Researcher: The target is a thioredoxin family protein from Gammaproteobacteria: MSACNTGIDPALPVLEVRLVGRGEDAMRMEKRLSCAGRALGVNIKIDWKMERQDAPRVYVDDKLVIDRLLETTEIERMLKPWLGAARMSKSG

The starting antibody Fv, numbered sequentially along each chain, is: VH: EVQLQESGPSLVKPSQTLSLTCSVTGDSITSGLWNWIRKFPGNKLEYMGYINSSGRTRYNPSLESRISITRDTSKNQYYLQLNSVTTEDTATYFCARTLGNKPFDYWGQGTTLTVSS VL: QAVVTQESALTTSPGETVTLTCRSSTGAVDDANGANWVQEKPDHLFTGLIGGTSNRVPGVPARFSGSLIGDKAALTITGAQTEDEAIYFCALLYESLEVFGGGTKLTVL

The two are predicted to dock like this:
């Protein structure tokens, strides 16, 4: 597997995503999303809705961005246009 | 069915603030992504920004110093405020919905604003 | 800044297939740019046609299809009809925001 450490870096902005799906593909997507964040220079915050889907779906700000299981490098490519939606973490 | 309707003044003087309302029926503004778009004379469209289902906003960088998009979920309305207008802001302003991968699927009919001294 | 370019005008005839294109100044258009297509008819009547490059909005006639052709996004109307006479805009995603092209005026004669 990728040698991806998914620890939060408080110096990086947060890109919030919603993951919809369950089962093995959704679990793989969740891990791959976290790894893609490191390559993109953001922390990925995942709001995971474990609902049955034919494929995992990823939304940014309610827009559907990814509609199938992808490898980490393809996730990076699909999320790159969305880096402008990332924000510095706020403690509320 | 989902309907969007823009309302606001048709004439504003330079340096004033433009304030527009989008009234939404047939859907909740806490569902989906809600856009402001304007069309200039000469058929050029400019995407101005959005407010999403949770109230997060993103603005076109060219407008970021002057624009604010807000909402009132109890009235099912969202708003555009554009400060310090000039004649270059003369346009027809539209609100529009994005739902998932269905961008701009419903539009209002537009409201024309003239900025004139 | 990203500039999105479309043909300014195209003319076709009923029954013909016509393709409108959408080009990016920043490079090849791919599915990450999520090309969107909207139609404007007289009196500011806007309708969404295609999202995410190829996904037809429900209710849009099947003669409308979206794709990537070469380095561009494309809207193809297979068997154009007189009511398809309109202005067509594309939008591409940059930094979480849409950038519209200049629009293509389609004439059906």
């Amino acid at each position: 597997m990728s040698a991806c450490n998914t620890g939060i870096d408080p110096a990086l902005p947060v890109l919030e995503v919603r993951l919809v799906g369950r089962g093995e593909d959704a679990m793989r997507m969740e891990k791959r999303l976290s790894c893609a964040g490191r390559a993109l220079g953001v922390n990925i915050k995942i709001d995971w809705k474990m609902e049955r889907q034919d494929a995992p779906r990823v939304y940014v700000d309610d827009k559907l961005v990814i509609d199938r299981l992808l490898e980490t490098t393809e996730i990076e490519r699909m999320l790159k246009p969305w880096l402008g939606a990332a924000r510095m973490s706020k403690s509320g | 069915e989902v309907q969007l309707q823009e309302s606001g003044p048709s004439l504003v003087k330079p340096s004033q603030t433009l304030s527009l309302t989008c009234s939404v029926t047939g859907d909740s503004i806490t569902s989906g992504l809600w856009n402001w778009i304007r069309k200039f004379p000469g058929n050029k469209l400019e995407y101005m920004g959005y407010i999403n289902s949770s109230g997060r906003t993103r603005y076109n960088p060219s407008l970021e110093s002057r624009i604010s998009i807000t909402r009132d979920t109890s009235k099912n309305q969202y708003y555009l405020q554009l400060n310090s207008v000039t004649t270059e802001d003369t346009a027809t302003y539209f609100c529009a919905r994005t739902l998932g991968n269905k961008p701009f699927d419903y539009w209002g009919q537009g409201t024309t604003l003239t900025v004139s001294s | 800044q990203a500039v999105v370019t479309q043909e300014s005008a195209l003319t076709t005839s009923p029954g013909e297939t016509v393709t409108l294109t959408c080009r990016s100044s920043t490079g090849a258009v791919d599915d990450a740019n999520g090309a969107n297509w909207v139609q404007e008819k007289p009196d500011h009547l806007f309708t969404g046609l295609i999202g995410g490059t190829s996904n037809r909005v429900p209710g849009v006639p099947a003669r409308f299809s979206g794709s990537l052709i070469g380095d561009k996004a494309a809207l193809t109307i297979t068997g154009a009809q007189t009511e398809d006479e309109a202005i067509y805009f594309c939008a591409l995603l940059y930094e979480s925001l849409e950038v519209f092209g200049g629009g293509t005026k389609l004439t059906v004669l």

Modeller: All structures and outcomes here are computed predictions, untested by experiment.

Researcher: Should I expect heavy-chain Arg58Trp to boost binding?

Modeller: No, expect a steep decline. In CDR-H2, Arg58 lies against target Gly84 and hydrogen-bonds to its backbone. The variant has no reliable placement, perhaps because a rigid indole cannot copy arginine's flexible reach.

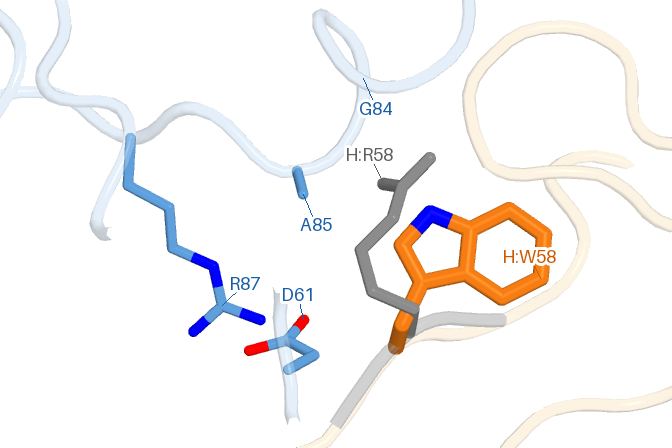
Heavy-chain Arg58Trp near target Gly84, with the old side chain gray, the new one orange and target residues blue. Dashes in these pictures mark polar contacts in a single prediction; some don't hold up in repeat predictions, and the text doesn't count them.

Researcher: I only have budget for variants that improve binding. Does heavy-chain Gly32Tyr with light-chain Asp30Ser qualify?

Modeller: It doesn't; predicted binding drops sharply, with no dependable docking. Gly32 in CDR-H1 only grazes target Asp62, while Asp30 in CDR-L1 forms a salt bridge with target Arg77. Added bulk, lost charge or both could be responsible.

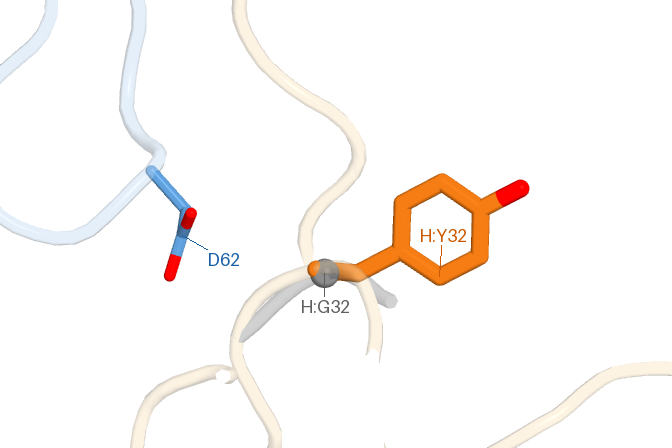
Heavy-chain Gly32Tyr beside target Asp62.

Researcher: Does the heavy-chain Thr57Asp variant bind more tightly than the incumbent, our best design so far?

Modeller: No; predicted binding is much weaker. Thr57 in CDR-H2 hydrogen-bonds through its backbone to target Arg87. An acid might seem a natural partner for arginine, yet the complex becomes uncertain, and the contacts don't explain why.

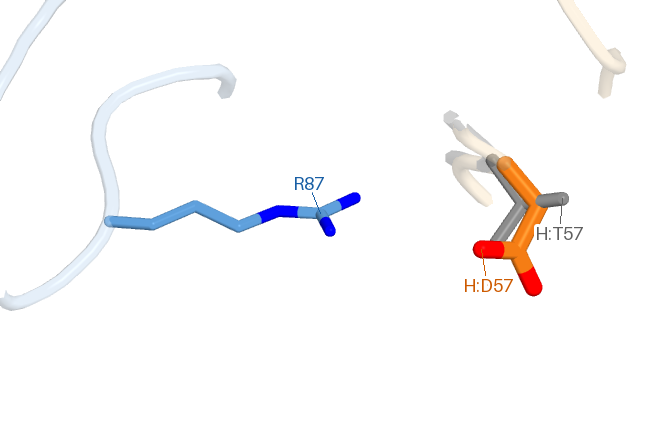
Heavy-chain Thr57Asp beside target Arg87.

Researcher: How's binding affected by heavy-chain Arg56Lys?

Modeller: Very negatively, in the prediction. Arg56 in CDR-H2 forms a salt bridge with target Asp61, hydrogen-bonds to the Ala85 backbone and rests against Arg87 despite their like charges. Lysine keeps the charge but yields no settled complex, suggesting that the broad guanidinium group is needed to serve several partners.

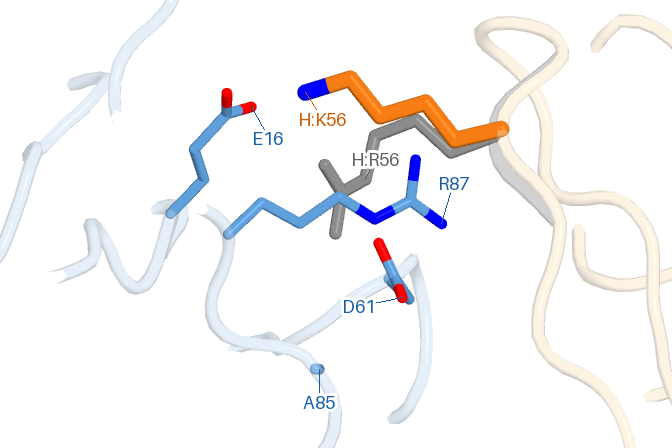
Heavy-chain Arg56Lys with target Asp61, Ala85 and Arg87.

Researcher: Would heavy-chain Asn52His with light-chain Glu95Ile bind weaker than the incumbent, or stronger?

Modeller: Much weaker, most likely. Asn52 in CDR-H2 hydrogen-bonds to target Asp61, and Glu95 in CDR-L3 makes a backbone-to-backbone hydrogen bond with target Pro81. The variant cannot be placed reliably. Histidine might crowd the first contact or branched isoleucine distort the second, but their effects can't be separated.

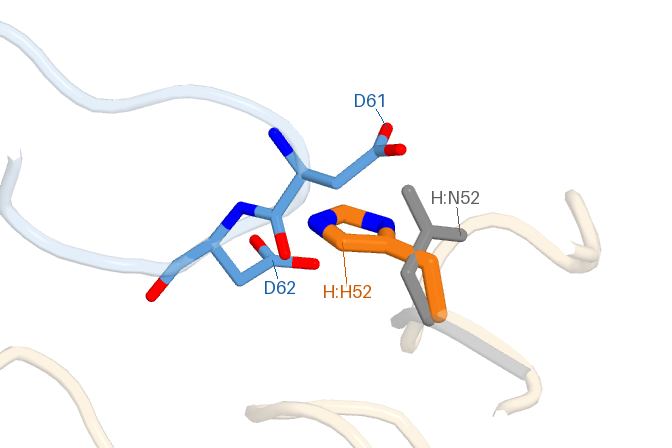
Heavy-chain Asn52His near target Asp61 and Asp62.

Researcher: Should I expect heavy-chain Leu33Pro to boost binding?

Modeller: Yes, a boost is likely. Leu33 in CDR-H1 touches target Asp61, whereas proline lies against Asp62 and Lys63. Its compact ring may fit this turn better and stiffen the antibody loop. Although light-chain Glu98 loses its salt bridge with target Lys63, this variant becomes the incumbent.

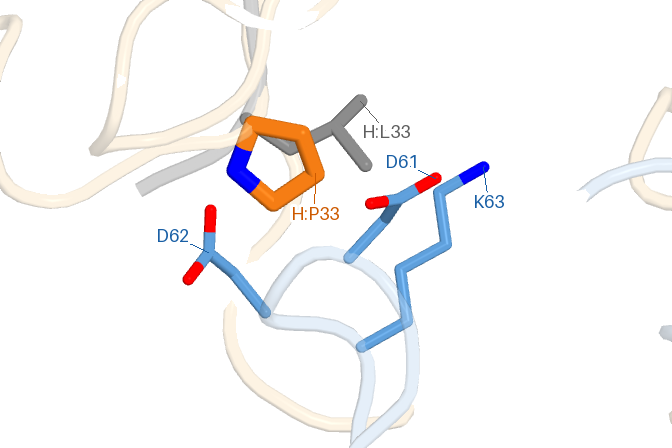
Heavy-chain Leu33Pro with target Asp61, Asp62 and Lys63.

Researcher: On my budget, does heavy-chain Pro33Lys qualify as an improvement?

Modeller: It doesn't; predicted binding falls a long way. Proline's fit against target Asp62 and Lys63 gives way to an uncertain complex. Despite the nearby acids, a long, positive side chain may be hard to accommodate beside Lys63. Proline stays.

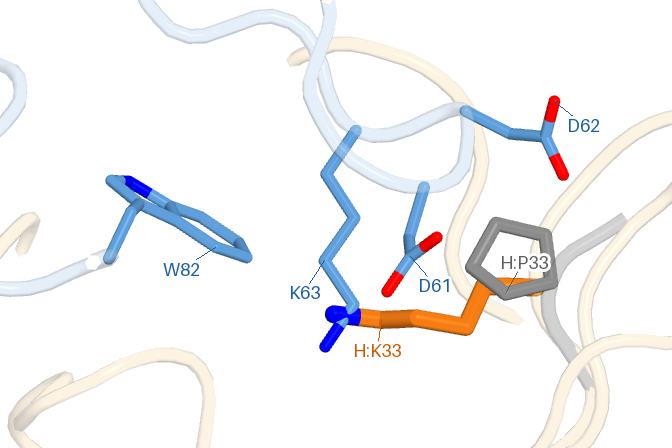
Heavy-chain Pro33Lys near target Asp61, Asp62, Lys63 and Trp82.

Researcher: Does heavy-chain Tyr50His/Arg56Lys bind more tightly than the incumbent?

Modeller: No; binding is predicted to be far weaker, with no clear docking. Tyr50 in CDR-H2 hydrogen-bonds to target Asp61 and contacts Lys63, which shorter histidine may not manage. In this incumbent, Arg56 merely sits near target Arg87. Still, Arg56Lys was damaging alone earlier, so histidine can't be singled out.

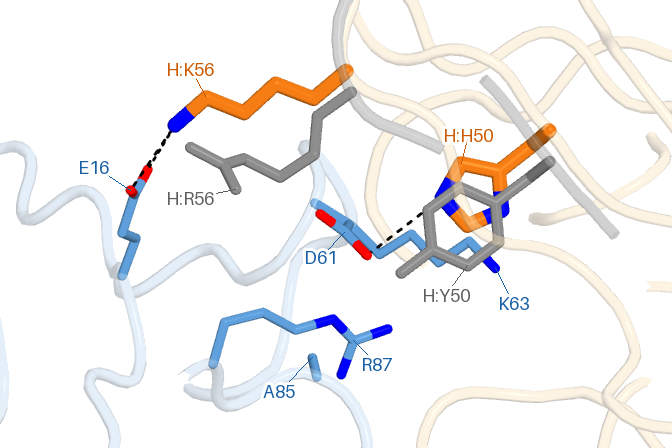
Heavy-chain Tyr50His/Arg56Lys with target Asp61, Lys63, Ala85 and Arg87.

Researcher: How's binding affected by heavy-chain Gly32Val/Gly100Glu?

Modeller: Positively, according to the prediction. Glu100 in CDR-H3 keeps glycine's backbone hydrogen bond with target Leu64 and adds a hydrogen bond and packing with Tyr59, on a target strand. Val32 makes no lasting target contact, while heavy-chain Thr98 now touches target Lys63. The Tyr59 contact is a plausible explanation, but neither mutation is isolated. Both carry forward.

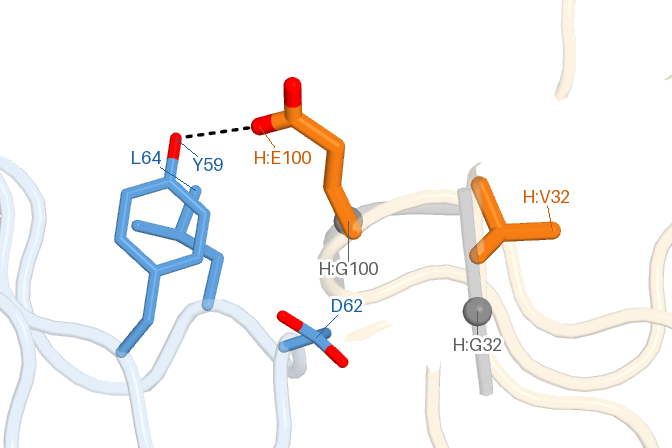
Heavy-chain Gly32Val/Gly100Glu with target Tyr59, Asp62 and Leu64.

Researcher: Would light-chain Leu93Val bind weaker than the incumbent, or stronger?

Modeller: Stronger, most likely. Like leucine, valine at this CDR-L3 position nestles against Pro81 and Trp82 on the target helix. Light-chain Ser96 gains a hydrogen bond to the Trp82 backbone, while heavy-chain Thr98 loses its Lys63 contact. The smaller hydrophobic group may let the loop settle closer. This is the new incumbent.

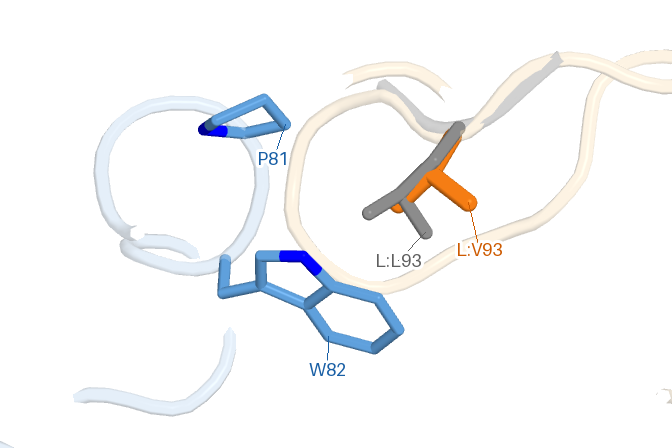
Light-chain Leu93Val against target Pro81 and Trp82.

Researcher: Should I expect heavy-chain Asn52Asp to boost binding?

Modeller: No, expect a large decline, with no trustworthy placement. Asn52 touches and hydrogen-bonds to target Asp61. Aspartate has nearly the same shape, but it replaces a hydrogen-bond donor with a negative charge, which probably repels that acidic loop.

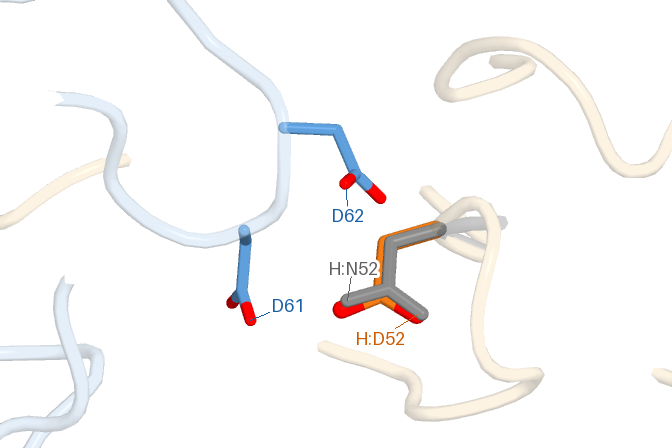
Heavy-chain Asn52Asp near target Asp61 and Asp62.

Researcher: Does heavy-chain Tyr50Arg earn a place in my budget?

Modeller: It doesn't; predicted binding goes far down. Tyrosine contacts target Asp61 and Lys63, but arginine finds no stable partner and the binding position shifts. Heavy-chain Pro33 loses Lys63, Asn52 loses its packing with Asp61, and Arg56 loses the Asp61 salt bridge it has in the incumbent. The site seems to favor tyrosine's neutral ring and hydroxyl.

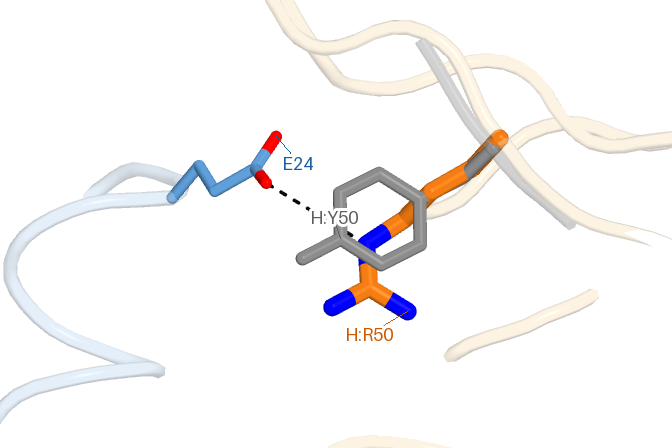
Heavy-chain Tyr50Arg with target Glu24, the old binder overlaid on the variant's position.

Researcher: Does light-chain Ser96Asp bind more tightly than the incumbent?

Modeller: No; expected binding is much weaker, and the docking is uncertain. Ser96 in CDR-L3 hydrogen-bonds to the backbone of target Pro81, Trp82 and Ala85, and sits close against Gly84. Aspartate is larger and its side chain cannot donate to backbone carbonyls, so it probably suits this helix end poorly.

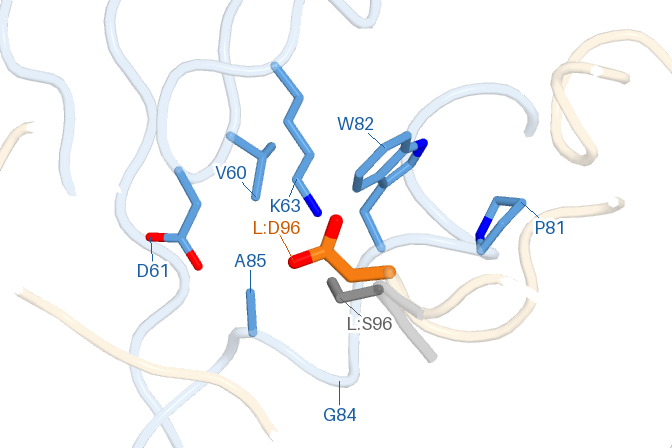
Light-chain Ser96Asp near target Asp61, Pro81, Trp82, Gly84 and Ala85.

Researcher: How's binding affected by light-chain Ser96Leu?

Modeller: Negatively, and by a wide predicted margin. Leucine keeps none of serine's contacts with the target helix. Since charged and hydrophobic replacements both fare badly, the position probably needs small size, a hydroxyl or both.

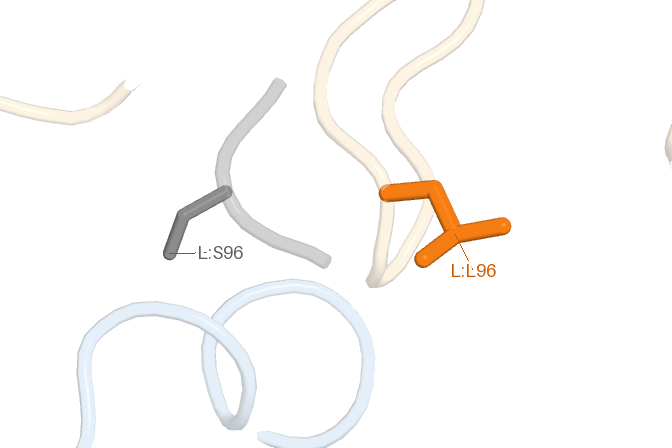
Close-up of light-chain Ser96Leu.

Researcher: Would light-chain Asp30Gly/Asp31Ser bind weaker than the incumbent, or stronger?

Modeller: Weaker, most likely. Both CDR-L1 aspartates form salt bridges with target Arg77, and Asp31 also rests against Met78. Gly30 has no persistent contact, and Ser31 only brushes Met78. Light-chain Ser96 also loses its hydrogen bonds to target Trp82 and Ala85. Removing both charges may loosen the hold along the helix, though each mutation's share is unknown.

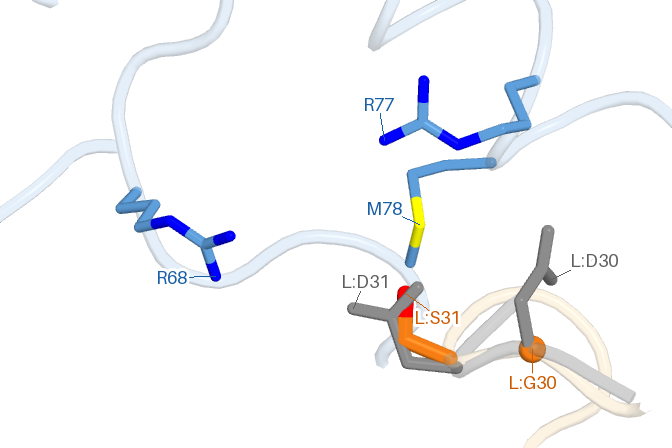
Light-chain Asp30Gly/Asp31Ser near target Arg77 and Met78.

Researcher: Which design is best overall?

Modeller: The one with heavy-chain Gly32Val/Leu33Pro/Gly100Glu and light-chain Leu93Val. It has a confidently modelled interface and is predicted to bind far better than the start. Its sequence is: VH: EVQLQESGPSLVKPSQTLSLTCSVTGDSITSVPWNWIRKFPGNKLEYMGYINSSGRTRYNPSLESRISITRDTSKNQYYLQLNSVTTEDTATYFCARTLENKPFDYWGQGTTLTVSS VL: QAVVTQESALTTSPGETVTLTCRSSTGAVDDANGANWVQEKPDHLFTGLIGGTSNRVPGVPARFSGSLIGDKAALTITGAQTEDEAIYFCALVYESLEVFGGGTKLTVL

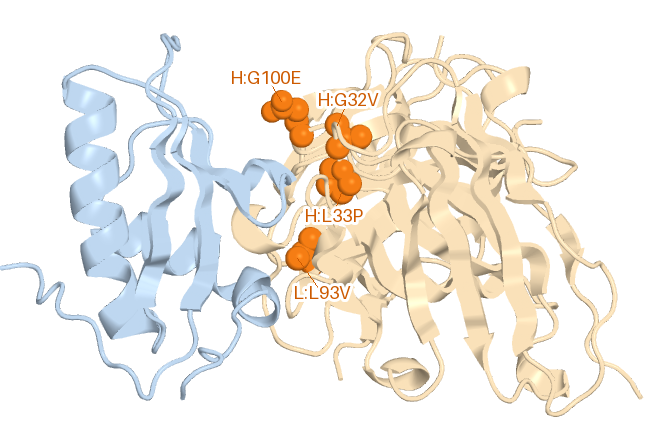
The final complex, with the target pale blue, the binder pale orange and side chains that differ from the start as orange spheres.

Researcher: What does this target want from a binder?

Modeller: Around target Asp61 to Lys63, the predictions favor compact heavy-chain Pro33, neutral hydrogen-bond donors at Tyr50 and Asn52, and arginine at 56. Heavy-chain Ser53 bonds to target Asp62, while Thr57 and Arg58 hold Arg87 and Gly84. Heavy-chain Glu100, introduced together with Val32, reaches target Tyr59 and Leu64.

Along the target helix, they favor light-chain acids at 30 and 31 facing Arg77, a small hydrophobic residue at 93 against Pro81 and Trp82, and serine at 96 for backbone hydrogen bonds.

They argue against enlarging light-chain Ser96, stripping both CDR-L1 acids, or placing tryptophan at heavy-chain 58. They also disfavor new charges at heavy-chain 33, 50, 52 and 57, even where an opposite charge lies nearby on the target.